The starting design was a nanobody modelled against an Ig-like domain-containing protein from Protacanthopterygii, with all three CDR loops touching the target.

Target sequence: MMRVLYLLLLCETSVQLQCDKTVIQANVGSGFSLLCQYQTNRYLFSKKYWCRGESRSTCVILMDSDHLTNRELRHRSQIIDAQRRGLFIIMTDLKLEDTGVYWVGIDKIHADIMTSINLIVTFVAVSKPMVWPLSSMGDTCWGQPVTVHCASAKGTSVQYTWYQSTQPQDIQFQSSADLHLHCGIVEEDSQYYCSASNDVSSQHSGMVSVQVLKPSEEDCIYRFAMEGKC

Starting nanobody: EVQLAESGGGLVEPGGSLRLSCAASGRTSDILFMGWGRQAPGKQRELVATIGIHDGIYYVDSVKGRFTISRDNAKNTVYLQMNSLKPEDTAVYYCNAVEPLDDNVPFVSWGQGTQVTVSS

The predicted pose of the binder on its target:
Amino acid sequence: MMRVLYLLLLCETSVQLQCDKTVIQANVGSGFSLLCQYQTNRYLFSKKYWCRGESRSTCVILMDSDHLTNRELRHRSQIIDAQRRGLFIIMTDLKLEDTGVYWVGIDKIHADIMTSINLIVTFVAVSKPMVWPLSSMGDTCWGQPVTVHCASAKGTSVQYTWYQSTQPQDIQFQSSADLHLHCGIVEEDSQYYCSASNDVSSQHSGMVSVQVLKPSEEDCIYRFAMEGKC
Amino acid sequence: EVQLAESGGGLVEPGGSLRLSCAASGRTSDILFMGWGRQAPGKQRELVATIGIHDGIYYVDSVKGRFTISRDNAKNTVYLQMNSLKPEDTAVYYCNAVEPLDDNVPFVSWGQGTQVTVSS
């Protein structure tokens, strides 16, 4: 008795507008696709829109199905009314300031049909970066000038800086993901590491050790060890 | 051992698009990065884009905004969508995979390469 009555009380009327998400979590620089279903037998020709605001009454329209798009979002956003296949809201290249409350709405003579979406855009912390050579060095770790790449498996908007390990403090060597070790640049044995950082985190790679076997402007020979091995 | 199979190269006009695919097979459970390098005639290999297992992404400056790297973890496949192609993008494109071996020493595997030619 009570379980049957409970199930009947949960049988809701048809929802006029329903989206596949009510909260969207995304990383800086990523995007989303929101799919909403609406009653096409009633609202097929109604204007649909995407707006931002803490409440229905303060919502500022960003896009609508009549091709109106906010100037700042023109290349980052799209609204597609695919009728029976649904209403799609697409944003790309998300920024931290995009975090906020949004609404999907259907324009009506009386009160509009609206449903809220909470967008949360976050930075992701870096992981310990890994370093590797872009050119083949064979089994012996001997080589001509080499480029060593630094990458973090995780993290948003990661910046990379190479440091030379020195006393009394390390010095910035190159400001890029790549360490370029051309002949003439390294004249004595040295050690380098990469720092990967973003607004919320920073981590260091293992050491890249360079042994100068033959210093030369054009015909140098180096021996490399990465993460202490060669 | 990781084996890499590239596809999707070809001849395209300036402004056109191509999509490269690279499927990894074999011992793939330890791959931390997959990506694409390229080598034009007479030039050194440069890294074009990489994607880490936790979505850390890198692009070389010359392709930012035009190329997009993505992956399908279920298929161990990485893709490079190349839009607004220019003659200077002409190169052999190589897929790579990076895994940590014993003592976290990086091991880099490269594919055989696929030719991309951008000319009118």

Structures and outcomes alike were computed rather than measured, each verdict resting on a predicted interface. Numbering runs sequentially along each chain, without an antibody scheme.

The binder's Phe33, in CDR1, lay among target Met130, Trp132 and Ala151 to Ala153. CDR2 formed backbone hydrogen bonds with target Ala153, while CDR3 covered target Trp132 and reached Lys229. This design was the first reference, the running best on which variants were built and against which they were compared.

The first variant changed binder Asn96 and Asn104 to Val. Asn96 had grazed target Trp132, and Asn104 target Met130 and Glu227. It ranked lower. No reliable placement emerged, so contacts could not explain why.

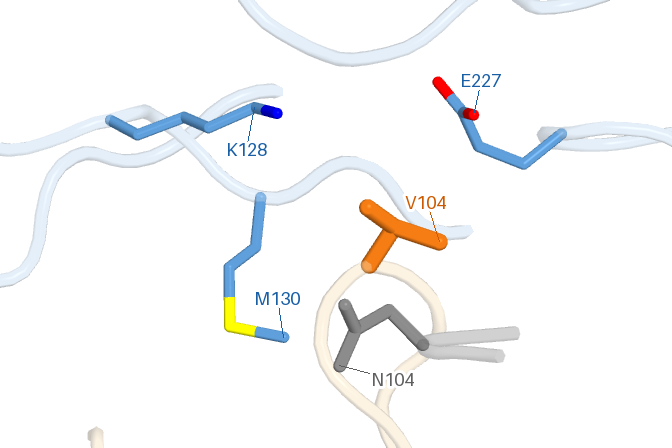
Binder Asn104 to Val is shown near target Lys128, Met130 and Glu227, with the old side chain gray, the new one orange and target residues blue. In every panel, a dashed line is a polar contact in that particular model; some don't hold up in repeat predictions, and the text doesn't count them.

Next, binder Gly52, which had brushed target Ala153, became Ser, and Val105, which had rested on target Lys229, became Tyr. Predicted affinity increased, and this became the reference. Ser52 hydrogen-bonded to the Ala153 backbone, while binder His54 and Gly56 lost their bonds there. Tyr105 lay against target Met226 as well as Lys229. Either the small hydroxyl or the broader ring may have helped.

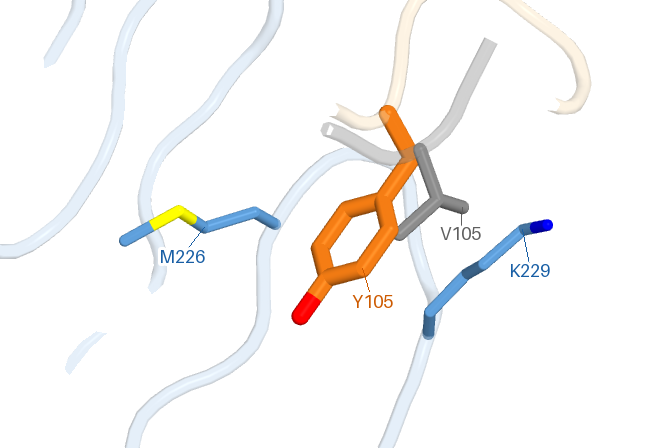
Binder Val105 to Tyr is shown beside target Met226 and Lys229.

On that background came binder Tyr58 to His and Asn104 to Tyr. Tyr58 had leaned on target His149 and Ala177, while Asn104 now skimmed target Lys128 and Met130. The predicted effect was negative. Tyr104 reached target Lys128, Gly206 and Glu227, but His58 kept only Ala177, so losing His149 may have outweighed the added contact.

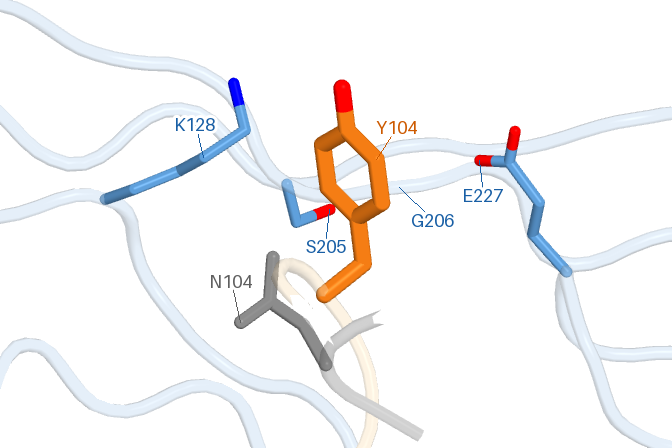
Binder Asn104 to Tyr is shown with target Lys128, Gly206 and Glu227.

Binder Phe33 and Tyr58 were then both changed to Glu. The first had contacted target Trp132 and Ala151 to Ala153, the second target His149 and Ala177. This was a far poorer predicted binder, with no dependable pose. Replacing rings with charges on a largely nonpolar surface probably cost both packing and favorable contact with water.

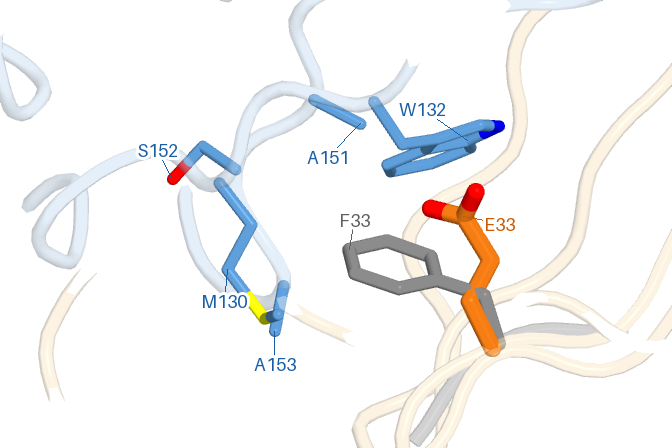
Binder Phe33 to Glu is laid onto the reference pose, near target Met130, Trp132 and Ala153.

Another variant took binder Phe33, in that same patch, to Tyr, and Asp103, now only lightly touching target Glu227, to Arg. Predicted affinity decreased sharply, and the complex could not be modelled with confidence. The patch may have lacked room for a hydroxyl, although the charge reversal could also have been responsible.

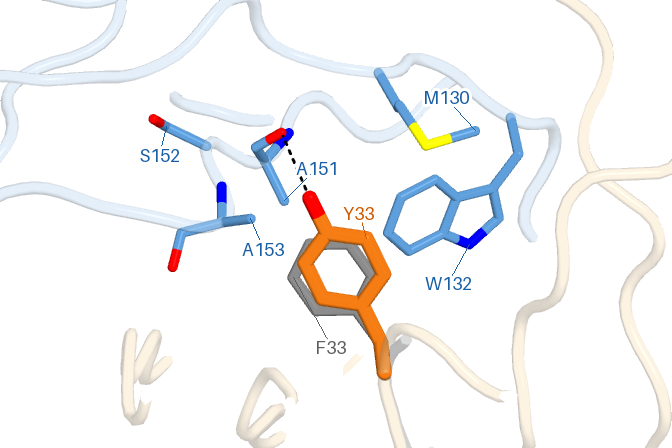
Binder Phe33 to Tyr is shown among target Met130, Trp132 and Ala151 to Ala153.

In CDR3, binder Asp103, at the fringe of target Glu227, became Gly, and Pro106, lying on target Met130 and Trp132, became Ser. The pair was predicted to be harmless but no improvement, so the reference stayed. Gly103 made no lasting contact, and Ser106 hydrogen-bonded to the backbone of target Val131, perhaps compensating for the proline's lost packing.

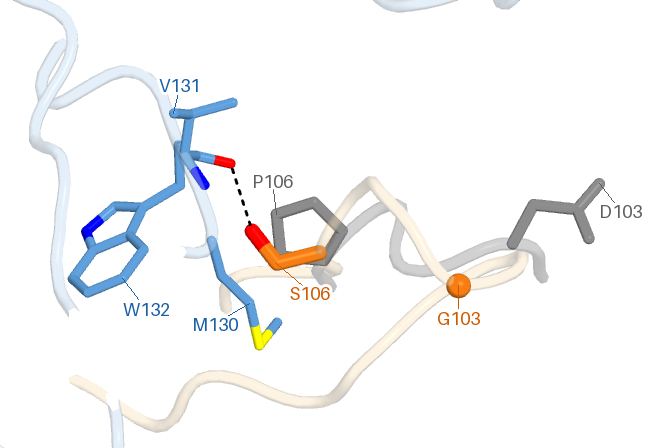
Binder Pro106 to Ser and Asp103 to Gly are shown with target Met130, Val131 and Trp132.

In CDR2, binder Ser52 went to Leu and His54 to Asp. Ser52 had bonded to target Ala153, and His54 had sat against target Ala153 and Lys154. The variant ranked far lower and found no convincing placement. Leucine's side chain cannot make serine's hydrogen bond, a plausible cause, though its bulk or the new charge might also have mattered.

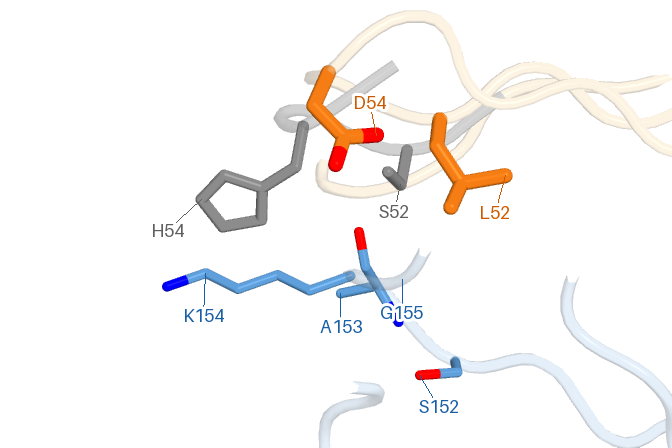
Binder His54 to Asp and Ser52 to Leu are shown along target Ser152 to Gly155.

Then came binder Gly56 to Leu and Pro106 to Tyr. Gly56 had just reached target Ala153, and Pro106 had covered target Met130 and Trp132. Predicted affinity was about the same, and neither substitution was kept. Leu56 spread over target Ser152 to Lys154, and binder Asn104 gained a hydrogen bond to target Lys128, but Tyr106 retained only Met130. Gains and losses may have cancelled.

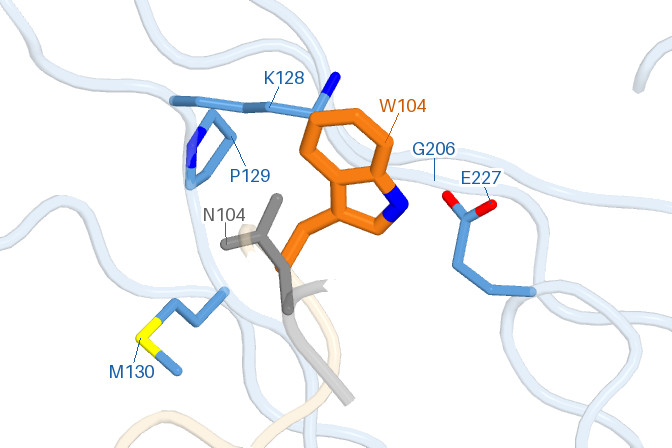
Binder Asn104 to Trp is shown near target Lys128, Met130 and Glu227.

Binder Asn104 to Trp had been tried just before that variant, on the same reference, together with His54 to Asn. Asn104 had grazed target Lys128 and Met130, and His54 had met target Ala153 and Lys154. That pair was predicted to be harmful. Asn54 bonded to the Ala153 backbone and Trp104 lay against target Lys128 and Glu227, contacts that did not readily explain the decline. It was the following variant, carrying Leu56 and Tyr106, that held level.

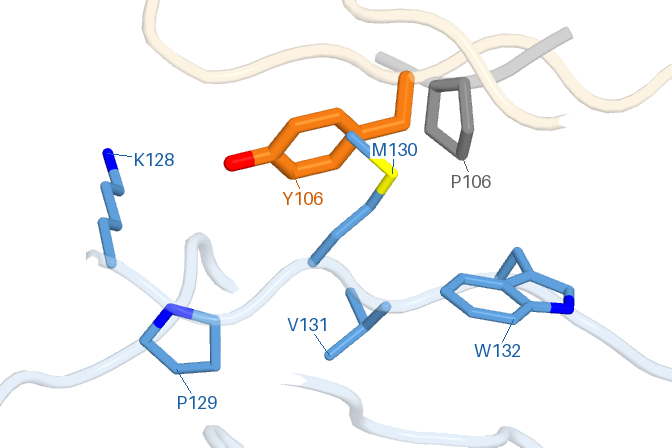
Binder Pro106 to Tyr is shown along target Lys128 to Trp132.

The next variant changed binder Ser52, bonded to target Ala153, to Thr, and Asp102, which had no regular target partner, to Arg. The predicted effect was strongly negative, leaving the pose uncertain. Threonine keeps the hydroxyl, so its extra methyl may have crowded the site, or the arginine may have disturbed CDR3.

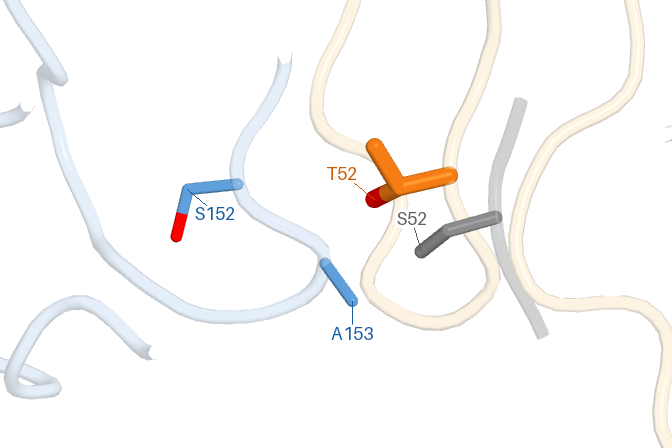
Binder Ser52 to Thr is shown beside target Ser152 and Ala153.

Binder His54, against target Ala153 and Lys154, then became Gly, while Glu99, without stable target contact, became Val. The ranking was essentially unchanged, and the reference stood. Gly54 made a backbone hydrogen bond with Ala153, and Val99 remained unengaged. Binder Tyr105 gained contacts with target Gly206 and Met207, while binder Tyr58 lost target Ala177. The histidine ring seemed dispensable.

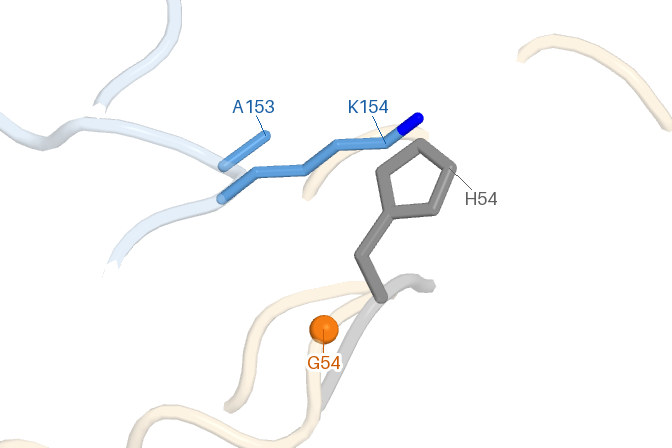
Binder His54 to Gly is shown with target Ala153 and Lys154.

The same binder His54 was next changed to Val, along with Asn104, at the edge of target Lys128 and Met130, to Tyr. Predicted affinity decreased greatly, and no trustworthy pose emerged. Since an earlier Tyr104 variant had kept a pose, the branched valine may have suited CDR2 poorly, alone or in this combination.

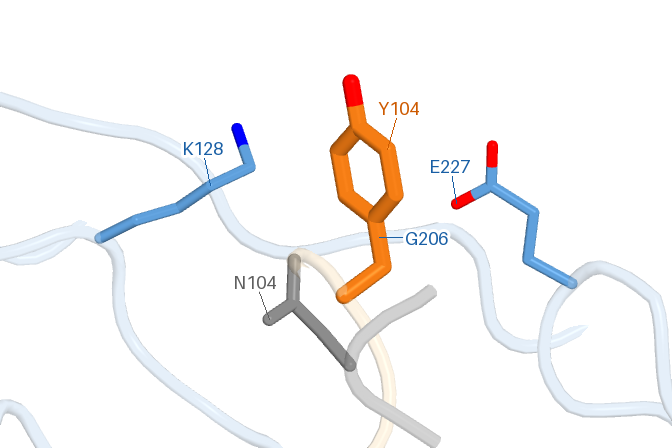
Binder Asn104 to Tyr is shown near target Lys128, Gly206 and Glu227.

Binder Ile57 to Thr was paired with Asn104 to Asp. Ile57 had made no consistent target contact, and Asn104 had brushed target Lys128 and Met130. This variant ranked higher and became the reference. Thr57 remained unengaged, and Asp104 only grazed target Lys128, Met130 and Glu227. Binder Phe33 regained Met130 as Pro106 lost it, and binder Asp102 gained a backbone hydrogen bond to target Lys229. Attraction between Asp104 and Lys128 may have contributed, but the contacts did not settle it.

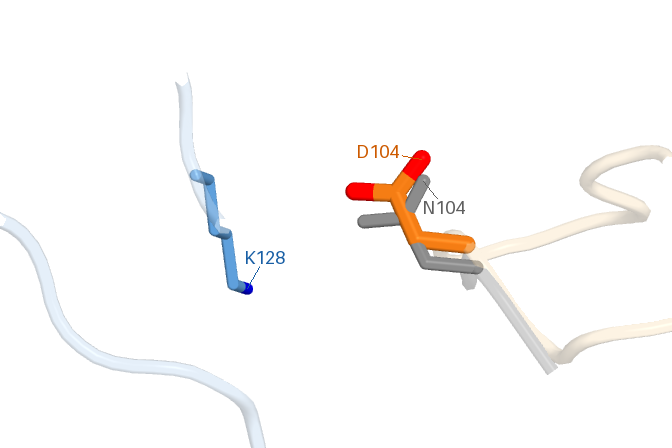
Binder Asn104 to Asp is shown beside target Lys128.

In CDR1, binder Leu32 went to Val and Phe33 to Trp. Leu32 had touched target Met130 and Ala153, and Phe33 target Met130, Trp132 and Ala151 to Ala153. The result was a much poorer predicted binder. Trp33 kept the same neighbors, but Val32 merely skimmed Ala153, and the pose shifted. Binder Asp104 approached the like-charged target Glu227, and binder Trp110 lost target Leu134. The larger ring, the shorter neighbor or both may have unseated the nanobody.

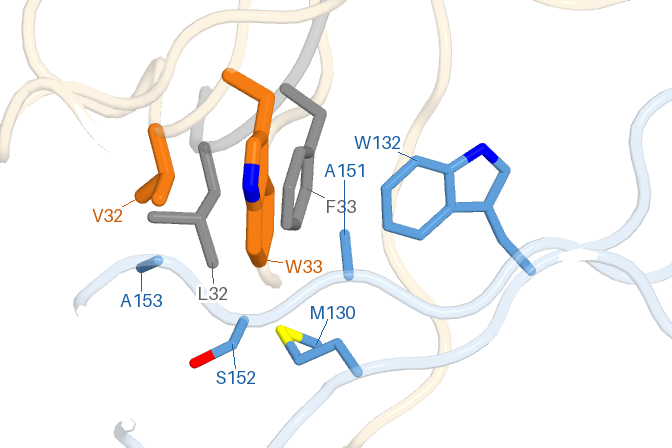
Binder Phe33 to Trp and Leu32 to Val are shown with target Met130, Trp132 and Ala153.

Binder Pro106, now lying on target Val131 and Trp132, was changed to Gly, and Val108, also on Trp132, to Ile. The pair was predicted to be helpful and was kept. In a shifted pose, binder Gly106 and Asp104 formed backbone hydrogen bonds with target Val131. Ile108 contacted target Trp132 and Leu134 and made a backbone hydrogen bond to Ser136. Glycine supplies the amide hydrogen that proline lacks, and isoleucine offers more nonpolar surface, so both could have contributed.

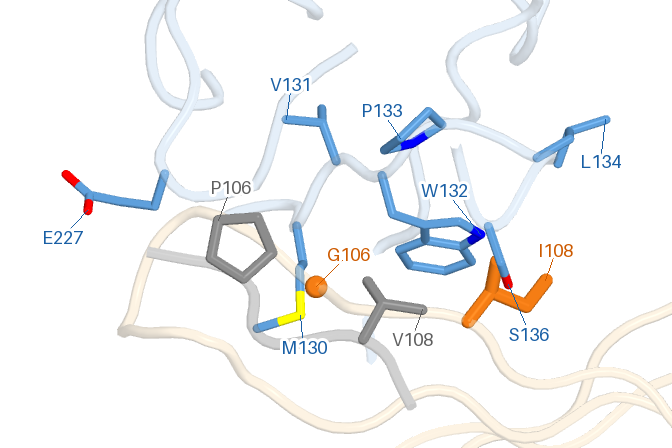
Binder Pro106 to Gly and Val108 to Ile are shown with target Val131, Trp132, Leu134 and Ser136.

That variant was the best overall, ranking far above the start with a confidently predicted interface. It carried Gly52 to Ser, Ile57 to Thr, Asn104 to Asp, Val105 to Tyr, Pro106 to Gly and Val108 to Ile.

Final nanobody: EVQLAESGGGLVEPGGSLRLSCAASGRTSDILFMGWGRQAPGKQRELVATISIHDGTYYVDSVKGRFTISRDNAKNTVYLQMNSLKPEDTAVYYCNAVEPLDDDYGFISWGQGTQVTVSS

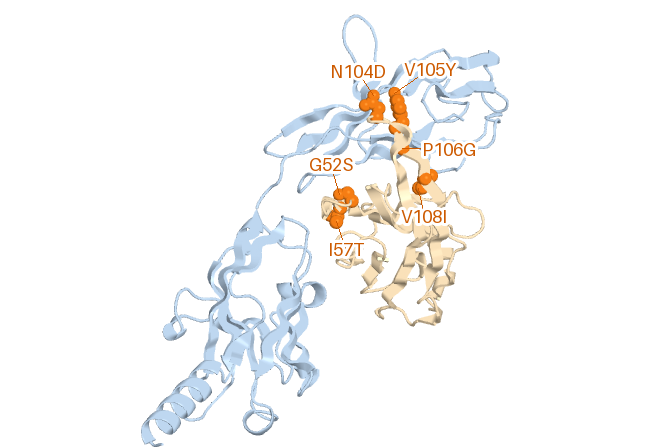
The final complex is shown with the target pale blue, the binder pale orange and the substituted side chains as orange spheres.

The predictions favored a nonpolar core, with binder Leu32, Phe33, Val98 and Ile108 over target Met130, Trp132 and Leu134, flanked by binder Leu47, Tyr58 and Trp110. In CDR2 they favored a small hydrogen-bonding Ser52 beside target Ala153. In CDR3 they favored an acidic Asp104 in a salt bridge with target Lys128, an aromatic Tyr105 against target Met207 and Met226, and a backbone at 106 free to pair with target Val131.

They argued against replacing binder Phe33 or Tyr58, enlarging Ser52, putting Val or Asp at 54, nonpolar or aromatic residues at 104, or Arg at 102 or 103. Because the substitutions always came in pairs, each preference remained an inference.